The starting design was an antibody Fv, a VH domain paired with a VL domain, set against an HTH cro/C1-type domain-containing protein from Bacillaceae. Every structure and binding effect described here was computed, and none was measured.

The target sequence, possibly one domain of the full protein: MEDIIYIEIGKLIKKTRLLRNLTQQELSESINITRASIANIERGSQKISLYTLYQVAESLDVSPKSLLPEVEVLTKSQKNLNTDLDNLKERLTLKELEWVYQIKKKTENEGGLKDENKKEDRTES

The starting design: VH: QVQLVQSGAEVKKPGSSVKVSCKASGGNLIVLEISWVRQAPGQGLEWMGRIMPKNGDTNYAQKFQGRVTITADKSTSTAYMELSSLRSEDTAVYYCARETFEQVGPNLGRVMDVWGQGTAVTVSS VL: DIQMTQSPSSLSASVGDRVTITCRASQSISNYLSWYQQKPGKAPKLLIYAASSLQSGVPSRFSGSGSGTDFTLTITSLQPEDFATYYCQQTRSEPWTFGQGTKVEIK

Here is the predicted structure of the unmutated complex.
């Protein structure tokens, strides 16, 4: 749940930034942090502080709430990860399951990937 | 806190043009997006178009394409709506409004959360 | 263009009444629907966004529901300041379009 929160916050920040036609550099300069920090925040690998979240919201001309995912969204995202693991368990031996589980644990911290100039809704399961 | 203040009422003759101003204050005015909505007497609301002042991009409702021009002056934080070839059915109150983003499920949708006070335009011989 | 049809066009109600206003879209708009309140001589005021989310500062007696094509605004205990005209608006596809309005009058 903890890592999912920052992944989903990062997605909302990225979507909003792109809708405002801002580069990561432009956003970073507006709130005086590095472009690398914006990139890490958008990926969910850097846990954004509440203060920085408010600065980002102000720079994007949105309410801070619009950058905070709803609990329903977080619950569904966690379910999707668990379901993917359960599906793999049905098809693998004990040794394979342990190996896959370690890989999945590592990739959860890197978050979602590649987007997307195009709007495309997230799948719900 | 974003505020929008519009120019005063106008009386125009058929065939002429009107240009209504909308001055913004507060918030991050660089990424501000302003749309225009009109309301004929006793009638409902009609969206006319939007501008993103940062790059000057505009979107017009097809009904007004060719007659409406929306512009912005970044130095004064003012948007303008000009409607040409006026007819009596263009008699209306013209509003500017901020379009911002709020969550719609996993995505973002536009809302109009801050409105100007309106500008009455009367078209008569 | 997506057409938005409100029902009823007007209604009369007393303070304390439960009021229900419906809005139908000509095609699916998912939850891209907002509700506005407008008093005479004033600009519209945002009440509800995303079909059911309450705008900050709006009293909890206002609620929205629905998705797809059919939406409802409910006022659970009508107050004197709630006598106004209410509009739905879709923001799924440009141009953004509004319902024709529902006038709520004192009985």
């Amino acid at each position: 749940m903890e890592d999912i929160i920052y992944i989903e916050i990062g997605k909302l920040i990225k979507k909003t930034r792109l809708l405002r036609n801002l580069t990561q550099q432009e956003l970073s300069e507006s709130i005086n942090i590095t472009r690398a920090s914006i990139a890490n925040i958008e990926r969910g690998s850097q846990k954004i502080s509440l203060y920085t979240l408010y600065q980002v919201a102000e720079s994007l001309d949105v309410s801070p709430k619009s950058l905070l995912p709803e609990v329903e969204v977080l619950t569904k995202s966690q379910k999707n990860l668990n379901t993917d693991l359960d599906n793999l368990k049905e098809r693998l031996t004990l040794k394979e399951l342990e190996w896959v589980y370690q890989i999945k644990k590592k990739t959860e911290n890197e978050g979602g990937l590649k987007d997307e100039n195009k709007k495309e809704d997230r799948t719900e399961s | 806190q974003v505020q929008l203040v519009q120019s005063g009422a106008e009386v125009k003759k058929p065939g002429s043009s009107v240009k209504v101003s909308c001055k913004a204050s507060g918030g991050n005015l660089i990424v501000l997006e302003i749309s225009w909505v009109r309301q004929a007497p006793g009638q409902g609301l009609e969206w006319m178009g939007r501008i993103m002042p940062k790059n000057g991009d505009t979107n017009y409702a097809q009904k007004f394409q060719g007659r409406v021009t929306i512009t912005a002056d970044k130095s004064t934080s003012t948007a303008y709506m000009e409607l040409s070839s006026l007819r009596s059915e263009d008699t209306a109150v013209y509003y500017c409004a901020r379009e911002t983003f709020e969550q719609v499920g996993p995505n973002l949708g536009r809302v109009m959360d801050v409105w100007g006070q309106g500008t009455a335009v009367t078209v008569s011989s | 263009d997506i057409q938005m049809t409100q029902s009823p066009s007007s209604l009369s109600a007393s303070v304390g009444d439960r009021v229900t206003i419906t809005c139908r879209a000509s095609q699916s708009i998912s939850n891209y629907l907002s509700w506005y309140q407008q008093k005479p001589g004033k600009a519209p005021k945002l009440l509800i966004y995303a079909a059911s989310s309450l705008q900050s500062g709006v009293p909890s007696r206002f609620s929205g529901s629905g998705s797809g094509t059919d939406f409802t605004l409910t006022i659970t205990s009508l107050q004197p300041e709630d006598f106004a005209t209410y509009y739905c608006q879709q923001t799924r596809s440009e141009p953004w379009t509004f319902g024709q309005g529902t006038k709520v009058e004192i009985k």

Residues are numbered sequentially along each chain, not by an antibody scheme. Binder residues are marked VH or VL, and unmarked residues belong to the target.

The design sat on the target through its three VH loops. In CDR-H1, VH Asn28 met Ser59, VH Val31 nestled among Arg20, Leu22, Leu60 and Asp61, and VH Glu33 formed a salt bridge with Arg20. In CDR-H2, VH Met52 lay against Arg20 and Asn21, while VH Lys54 paired with Glu26. CDR-H3 spanned the helix running from Leu12 to Arg20 and the stretch from Asp61 to Leu68, with VH Phe101 resting on Leu19, Arg20 and Val62.

Each candidate was made from the best design so far, called the reference, and compared with it.

## Candidate 1: VH Thr100

The first swap was VH threonine 100 to alanine, in CDR-H3. The threonine had hydrogen-bonded to the backbone of Asp61.

The candidate was a far poorer predicted binder and was dropped. The model could not place it on the target with confidence. Alanine has no hydroxyl, so the lost hydrogen bond may have been an anchor for the loop.

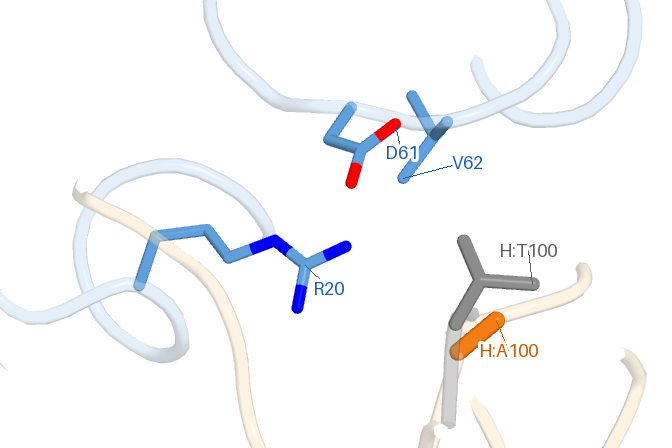
VH threonine 100 to alanine near Arg20, Asp61 and Val62, with the old side chain in gray, the new one in orange and target residues in blue. Only one of the repeated predictions is pictured each time, with dashes for its possible hydrogen bonds; a bond that most other predictions lack is treated as absent in the text.

## Candidate 2: VH Gln103

Further along CDR-H3, VH glutamine 103 was changed to proline. The glutamine had lain against Leu12 and Ser66 and hydrogen-bonded to the backbone of Lys65, Ser66 and Leu68.

By the model, this candidate was less likely to bind, and the reference stayed. Proline touched only Ser66. VH Phe101, through its backbone, and VH Glu102 gained hydrogen bonds to that serine, but these apparently did not make up for losing an amide able to bond with the target's main chain.

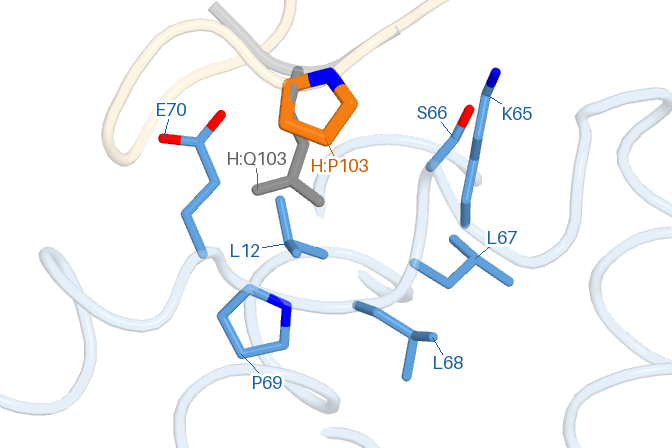
VH glutamine 103 to proline, with Leu12 and the stretch from Lys65 to Glu70.

## Candidate 3: VH Asn28 and Val31

Two CDR-H1 swaps came together, VH asparagine 28 to serine and VH valine 31 to arginine. The asparagine had touched Ser59 and bonded to its backbone, and the valine had packed among Arg20, Leu22, Leu60 and Asp61.

Predicted binding fell steeply, and neither swap was kept. The serine made no lasting contact, the arginine only grazed the valine's old neighbors, and VH Arg110 ended up close to the like charge of Arg20. A long, charged side chain probably suited this partly hydrophobic spot poorly, though the two swaps could not be judged separately.

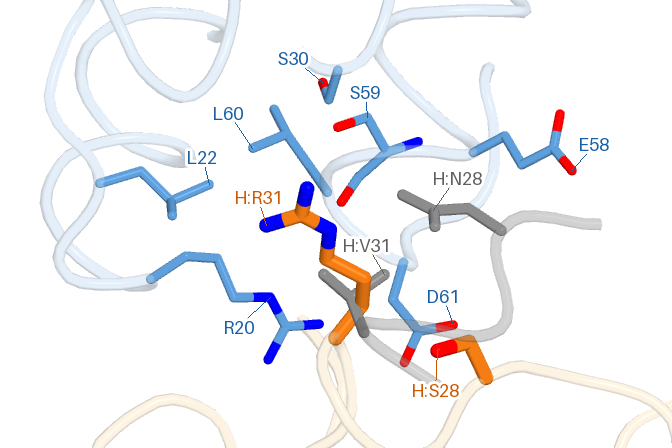
VH asparagine 28 to serine and valine 31 to arginine, near Arg20, Leu22, Ser59, Leu60 and Asp61.

## Candidate 4: VL Ser56

In CDR-L2, VL serine 56 became phenylalanine. The serine had had no steady contact with the target.

The candidate was about as likely to bind as the reference, by the model, and was not adopted. The phenylalanine found no steady partner either, so its extra hydrophobic surface presumably had nothing to bury against.

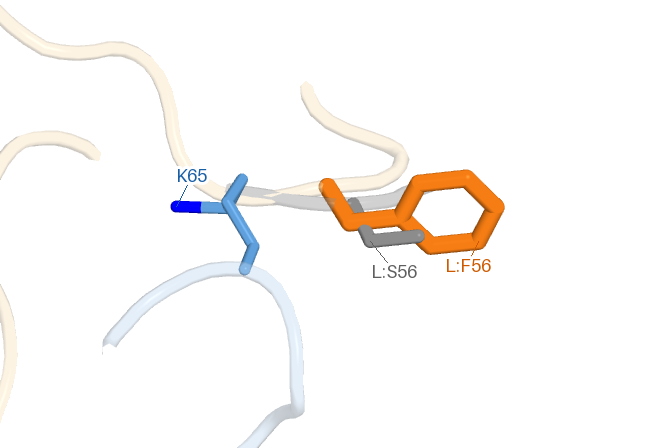
VL serine 56 to phenylalanine, shown with Lys65.

## Candidate 5: VH Val31

VH valine 31 to glutamate was made on its own, replacing the side chain that sat among Arg20, Leu22, Leu60 and Asp61.

The result was a much poorer predicted binder, which was discarded. No reliable pose emerged. Glutamate might have paired with Arg20, but it would also have put a charge beside two leucines and the acidic Asp61. A compact, nonpolar side chain seemed to fit this place better.

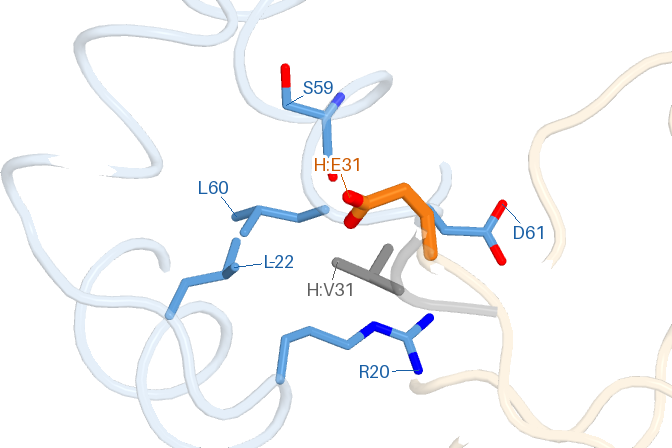
VH valine 31 to glutamate, laid onto the earlier design's pose, with Arg20, Leu22, Ser59, Leu60 and Asp61.

## Candidate 6: VH Arg98

VH arginine 98 to glutamate reversed a charge at the base of CDR-H3. The arginine had leaned on Asp61 and formed a salt bridge with it.

Predicted binding was essentially unchanged, so the reference stood. The glutamate sat near the like charge of Asp61 but formed a salt bridge with Arg20, which also gained hydrogen bonds from VH Thr100 and the backbone of VH Glu99. With target residues of both signs in reach, the gains and losses probably cancelled.

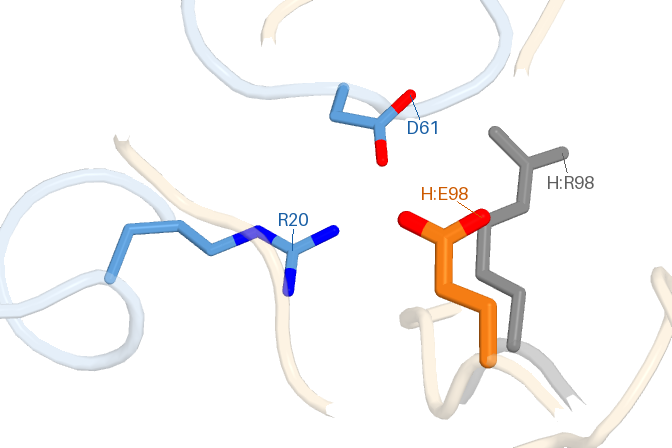
VH arginine 98 to glutamate, shown with Arg20 and Asp61.

## Candidate 7: VH Leu108

VH leucine 108, in CDR-H3, was swapped to proline. The leucine had covered Leu12, Lys15, Thr16 and Leu19 along one face of a target helix.

This was a better predicted binder, and it became the reference. Proline gave up Leu12 but still packed against Lys15, Thr16 and Leu19. Meanwhile VH Gln103 traded its hydrogen bond to the backbone of Ser66 for one to the backbone of Glu70. Proline restricts backbone rotation, so it may have steadied the loop while keeping a nonpolar surface on the helix.

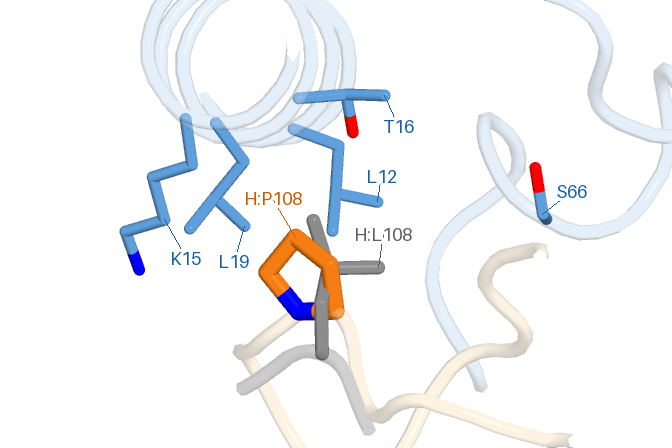
VH leucine 108 to proline, with Leu12, Lys15, Thr16, Leu19 and Ser66.

## Candidate 8: VH Gln103

VH glutamine 103 to asparagine shortened the side chain by one carbon. In the new reference, the glutamine had rested on Leu12 and Pro69 and bonded to the backbone of Leu68 and Glu70.

The model made this candidate far less likely to bind, and it was set aside. It had no dependable pose. With the loop as it then stood, the shorter amide may have struggled to reach the target's backbone.

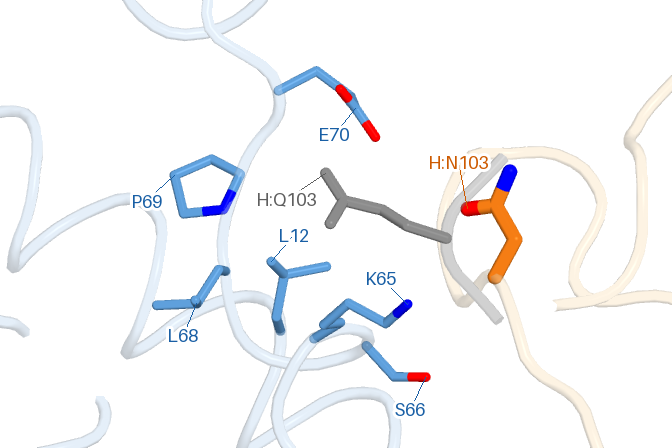
VH glutamine 103 to asparagine, near Leu12, Ser66, Leu68, Pro69 and Glu70.

## Candidate 9: VH Pro106 and Asn107

Neighbors in CDR-H3 changed together, VH proline 106 to glycine and VH asparagine 107 to aspartate. The proline had touched Val73 and made a backbone hydrogen bond to Lys15, and the asparagine had also hydrogen-bonded to Lys15.

The pair gave a better predicted binder, and both swaps were carried forward. Glycine only brushed Leu12, Lys15 and Val73, while aspartate formed a salt bridge with Lys15. The charge pairing is a plausible reason, and glycine may have let the loop adjust, but neither swap was tested alone.

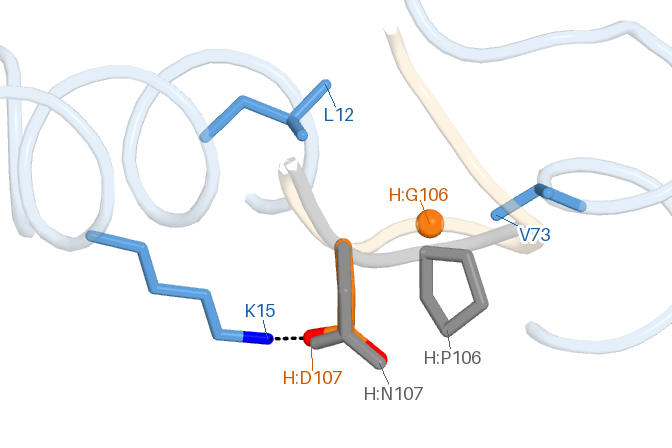
VH proline 106 to glycine and asparagine 107 to aspartate, with Leu12, Lys15 and Val73.

## Candidate 10: VL Ser53

VL serine 53 to asparagine altered a CDR-L2 residue that had made no steady contact with the target.

The candidate proved a far poorer predicted binder and was rejected. Asparagine stayed clear of the target too. Elsewhere, VH Gln103 came to touch Ser66, and VH Glu99 lost a backbone hydrogen bond to Arg20 that was present in the reference. These small shifts did not explain so large a drop.

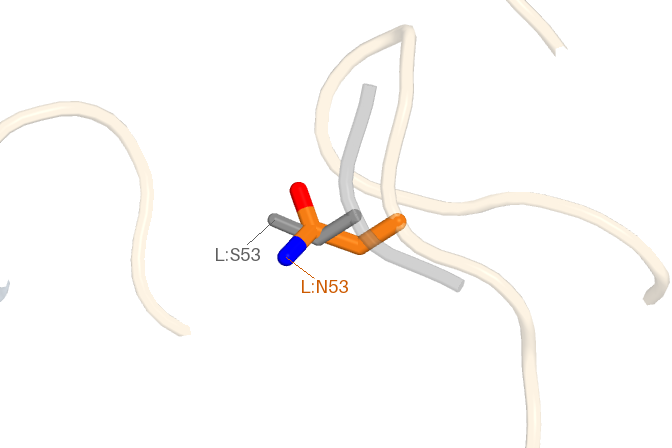
VL serine 53 to asparagine, with no target residue close enough to be drawn.

## Candidate 11: VH Gln103

VH glutamine 103 to asparagine was tried again, now in a loop carrying VH Gly106 and VH Asp107. The glutamine had still been packed against Leu12 and Pro69 and bonded to the backbone of Leu68 and Glu70.

This time the candidate was a comparable predicted binder, and the reference kept its glutamine. Asparagine touched Leu12 and Ser66 and held on to the Leu68 backbone bond, although VH Glu99 lost its bond to Arg20. The remodelled loop may have let the shorter amide reach. A swap's effect in one background need not carry over to another.

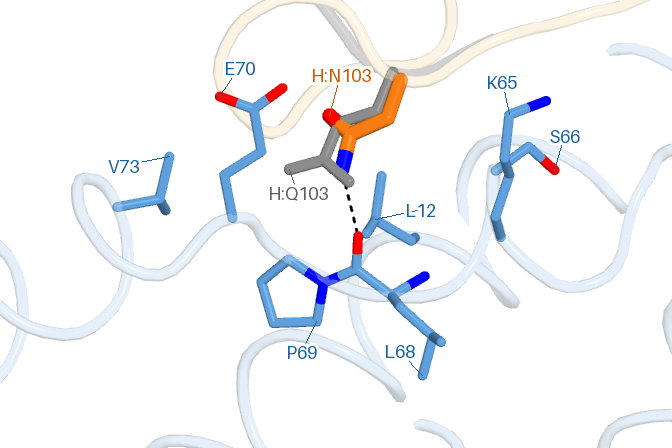
VH glutamine 103 to asparagine, near Leu12, Ser66, Leu68, Pro69, Glu70 and Val73.

## Candidate 12: VL Tyr49

The framework swap VL tyrosine 49 to tryptophan enlarged a ring that had only skimmed Lys65.

Binding became much less likely, by the model, and the tyrosine stayed. Tryptophan did pack against Lys65, but VH Glu102 lost both its hydrogen bond to Ser63 and a salt bridge it had made with Lys65. The bulkier ring seemed to gain its contact at the expense of more useful polar ones.

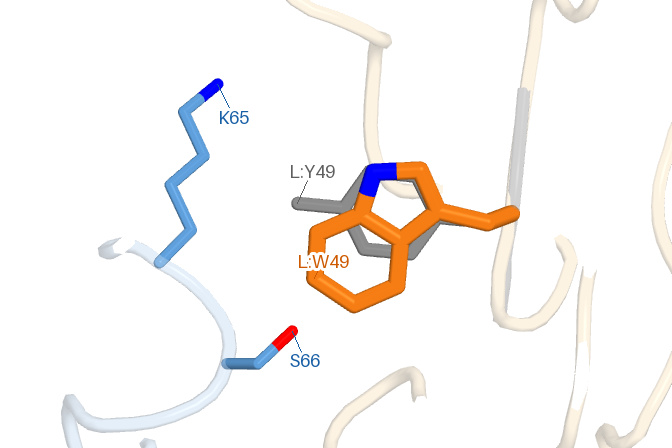
VL tyrosine 49 to tryptophan, with the old binder laid onto the new pose, beside Lys65 and Ser66.

## Candidate 13: VH Pro53

In CDR-H2, VH proline 53 was changed to phenylalanine. The proline had made no steady target contact, though its neighbors VH Met52 and VH Lys54 had.

The model rated this candidate more likely to bind, and it took over as the reference. Phenylalanine made no steady contact either, so the contacts did not account for the gain. An indirect effect on the shape of the loop was one possibility.

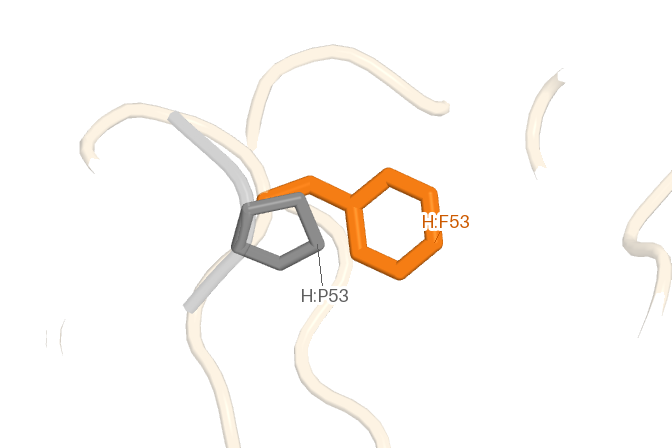
VH proline 53 to phenylalanine, with the old binder laid onto the new pose and no target residue near enough to draw.

## Candidate 14: VH Val31 and Asp107

This candidate combined VH valine 31 to lysine with VH aspartate 107 to threonine. The valine had sat among Arg20, Leu22, Leu60 and Asp61, and the aspartate had paired with Lys15.

It was a much poorer predicted binder, and both swaps were dropped. The model found no convincing pose. Lysine put a charge at VH position 31, as arginine and glutamate had, and threonine could not form the salt bridge. Either change or both could have been responsible.

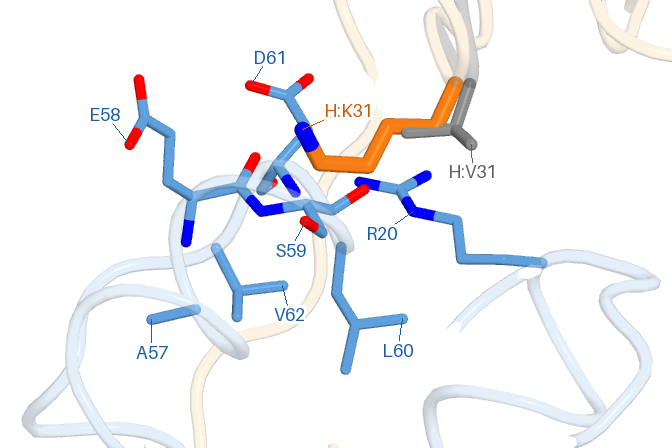
VH valine 31 to lysine, laid onto the earlier design's pose, with Arg20 and the stretch from Ala57 to Val62.

## Candidate 15: VH Glu102 and Asp107

VH glutamate 102 to asparagine was paired with VH aspartate 107 to glutamate. The original glutamate had hydrogen-bonded to Ser63, and the aspartate had formed the salt bridge with Lys15.

The candidate was less likely to bind, by the model, and the reference held. The pose shifted, and the asparagine made only glancing contact with Ser66. The new glutamate lay against Lys15 and kept the salt bridge. Losing the Ser63 bond may have mattered, but the longer acid could also have displaced the loop.

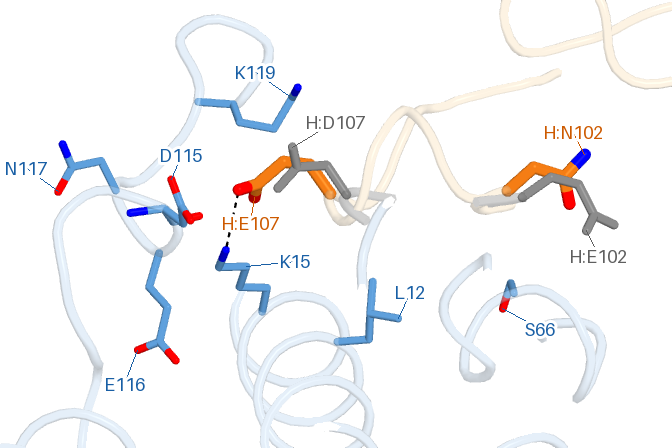
VH glutamate 102 to asparagine and aspartate 107 to glutamate, with Leu12, Lys15, Ser66, Asp115, Glu116, Asn117 and Lys119.

## The resulting design

Candidate 13 was the best overall, a far better predicted binder than the start, with a confidently modelled interface. It carried VH proline 53 to phenylalanine, proline 106 to glycine, asparagine 107 to aspartate and leucine 108 to proline, and its VL was unchanged.

Its sequence: VH: QVQLVQSGAEVKKPGSSVKVSCKASGGNLIVLEISWVRQAPGQGLEWMGRIMFKNGDTNYAQKFQGRVTITADKSTSTAYMELSSLRSEDTAVYYCARETFEQVGGDPGRVMDVWGQGTAVTVSS VL: DIQMTQSPSSLSASVGDRVTITCRASQSISNYLSWYQQKPGKAPKLLIYAASSLQSGVPSRFSGSGSGTDFTLTITSLQPEDFATYYCQQTRSEPWTFGQGTKVEIK

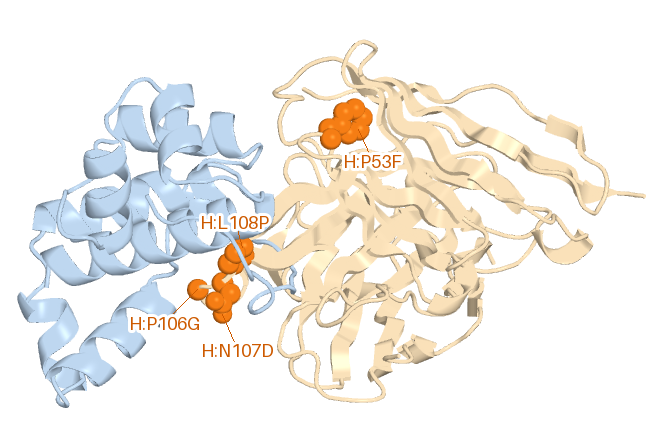
The whole final complex, with the target in pale blue, the binder in pale orange and the side chains that differ from the start as orange spheres.

## What the predictions favored

The modelled interface was carried by VH. Along the target helix, the predictions favored proline at VH 108 against Lys15, Thr16 and Leu19, and aspartate at VH 107 facing Lys15, together with glycine at VH 106. Along the stretch from Asp61 to Glu70, they favored hydrogen-bonding side chains: threonine at VH 100 for the Asp61 backbone, glutamate at VH 102 for Ser63, and an amide at VH 103 for the Leu68 backbone. Glutamine served there more dependably than asparagine.

Around Arg20, the predictions favored a small nonpolar residue at VH 31, while VH 98 tolerated either arginine or glutamate. VH Glu33, Met52, Lys54 and Phe101 held their contacts in the best design but were never varied. Phenylalanine at VH 53 helped predicted binding for no visible reason.

The predictions argued against charge at VH 31, alanine at VH 100, proline at VH 103, tryptophan at VL 49 and asparagine at VL 53. Overall, they favored a binder that laid compact nonpolar surfaces against the target's leucines, met Lys15 with an acid, and kept the hydrogen bonds of CDR-H3 to the target's backbone.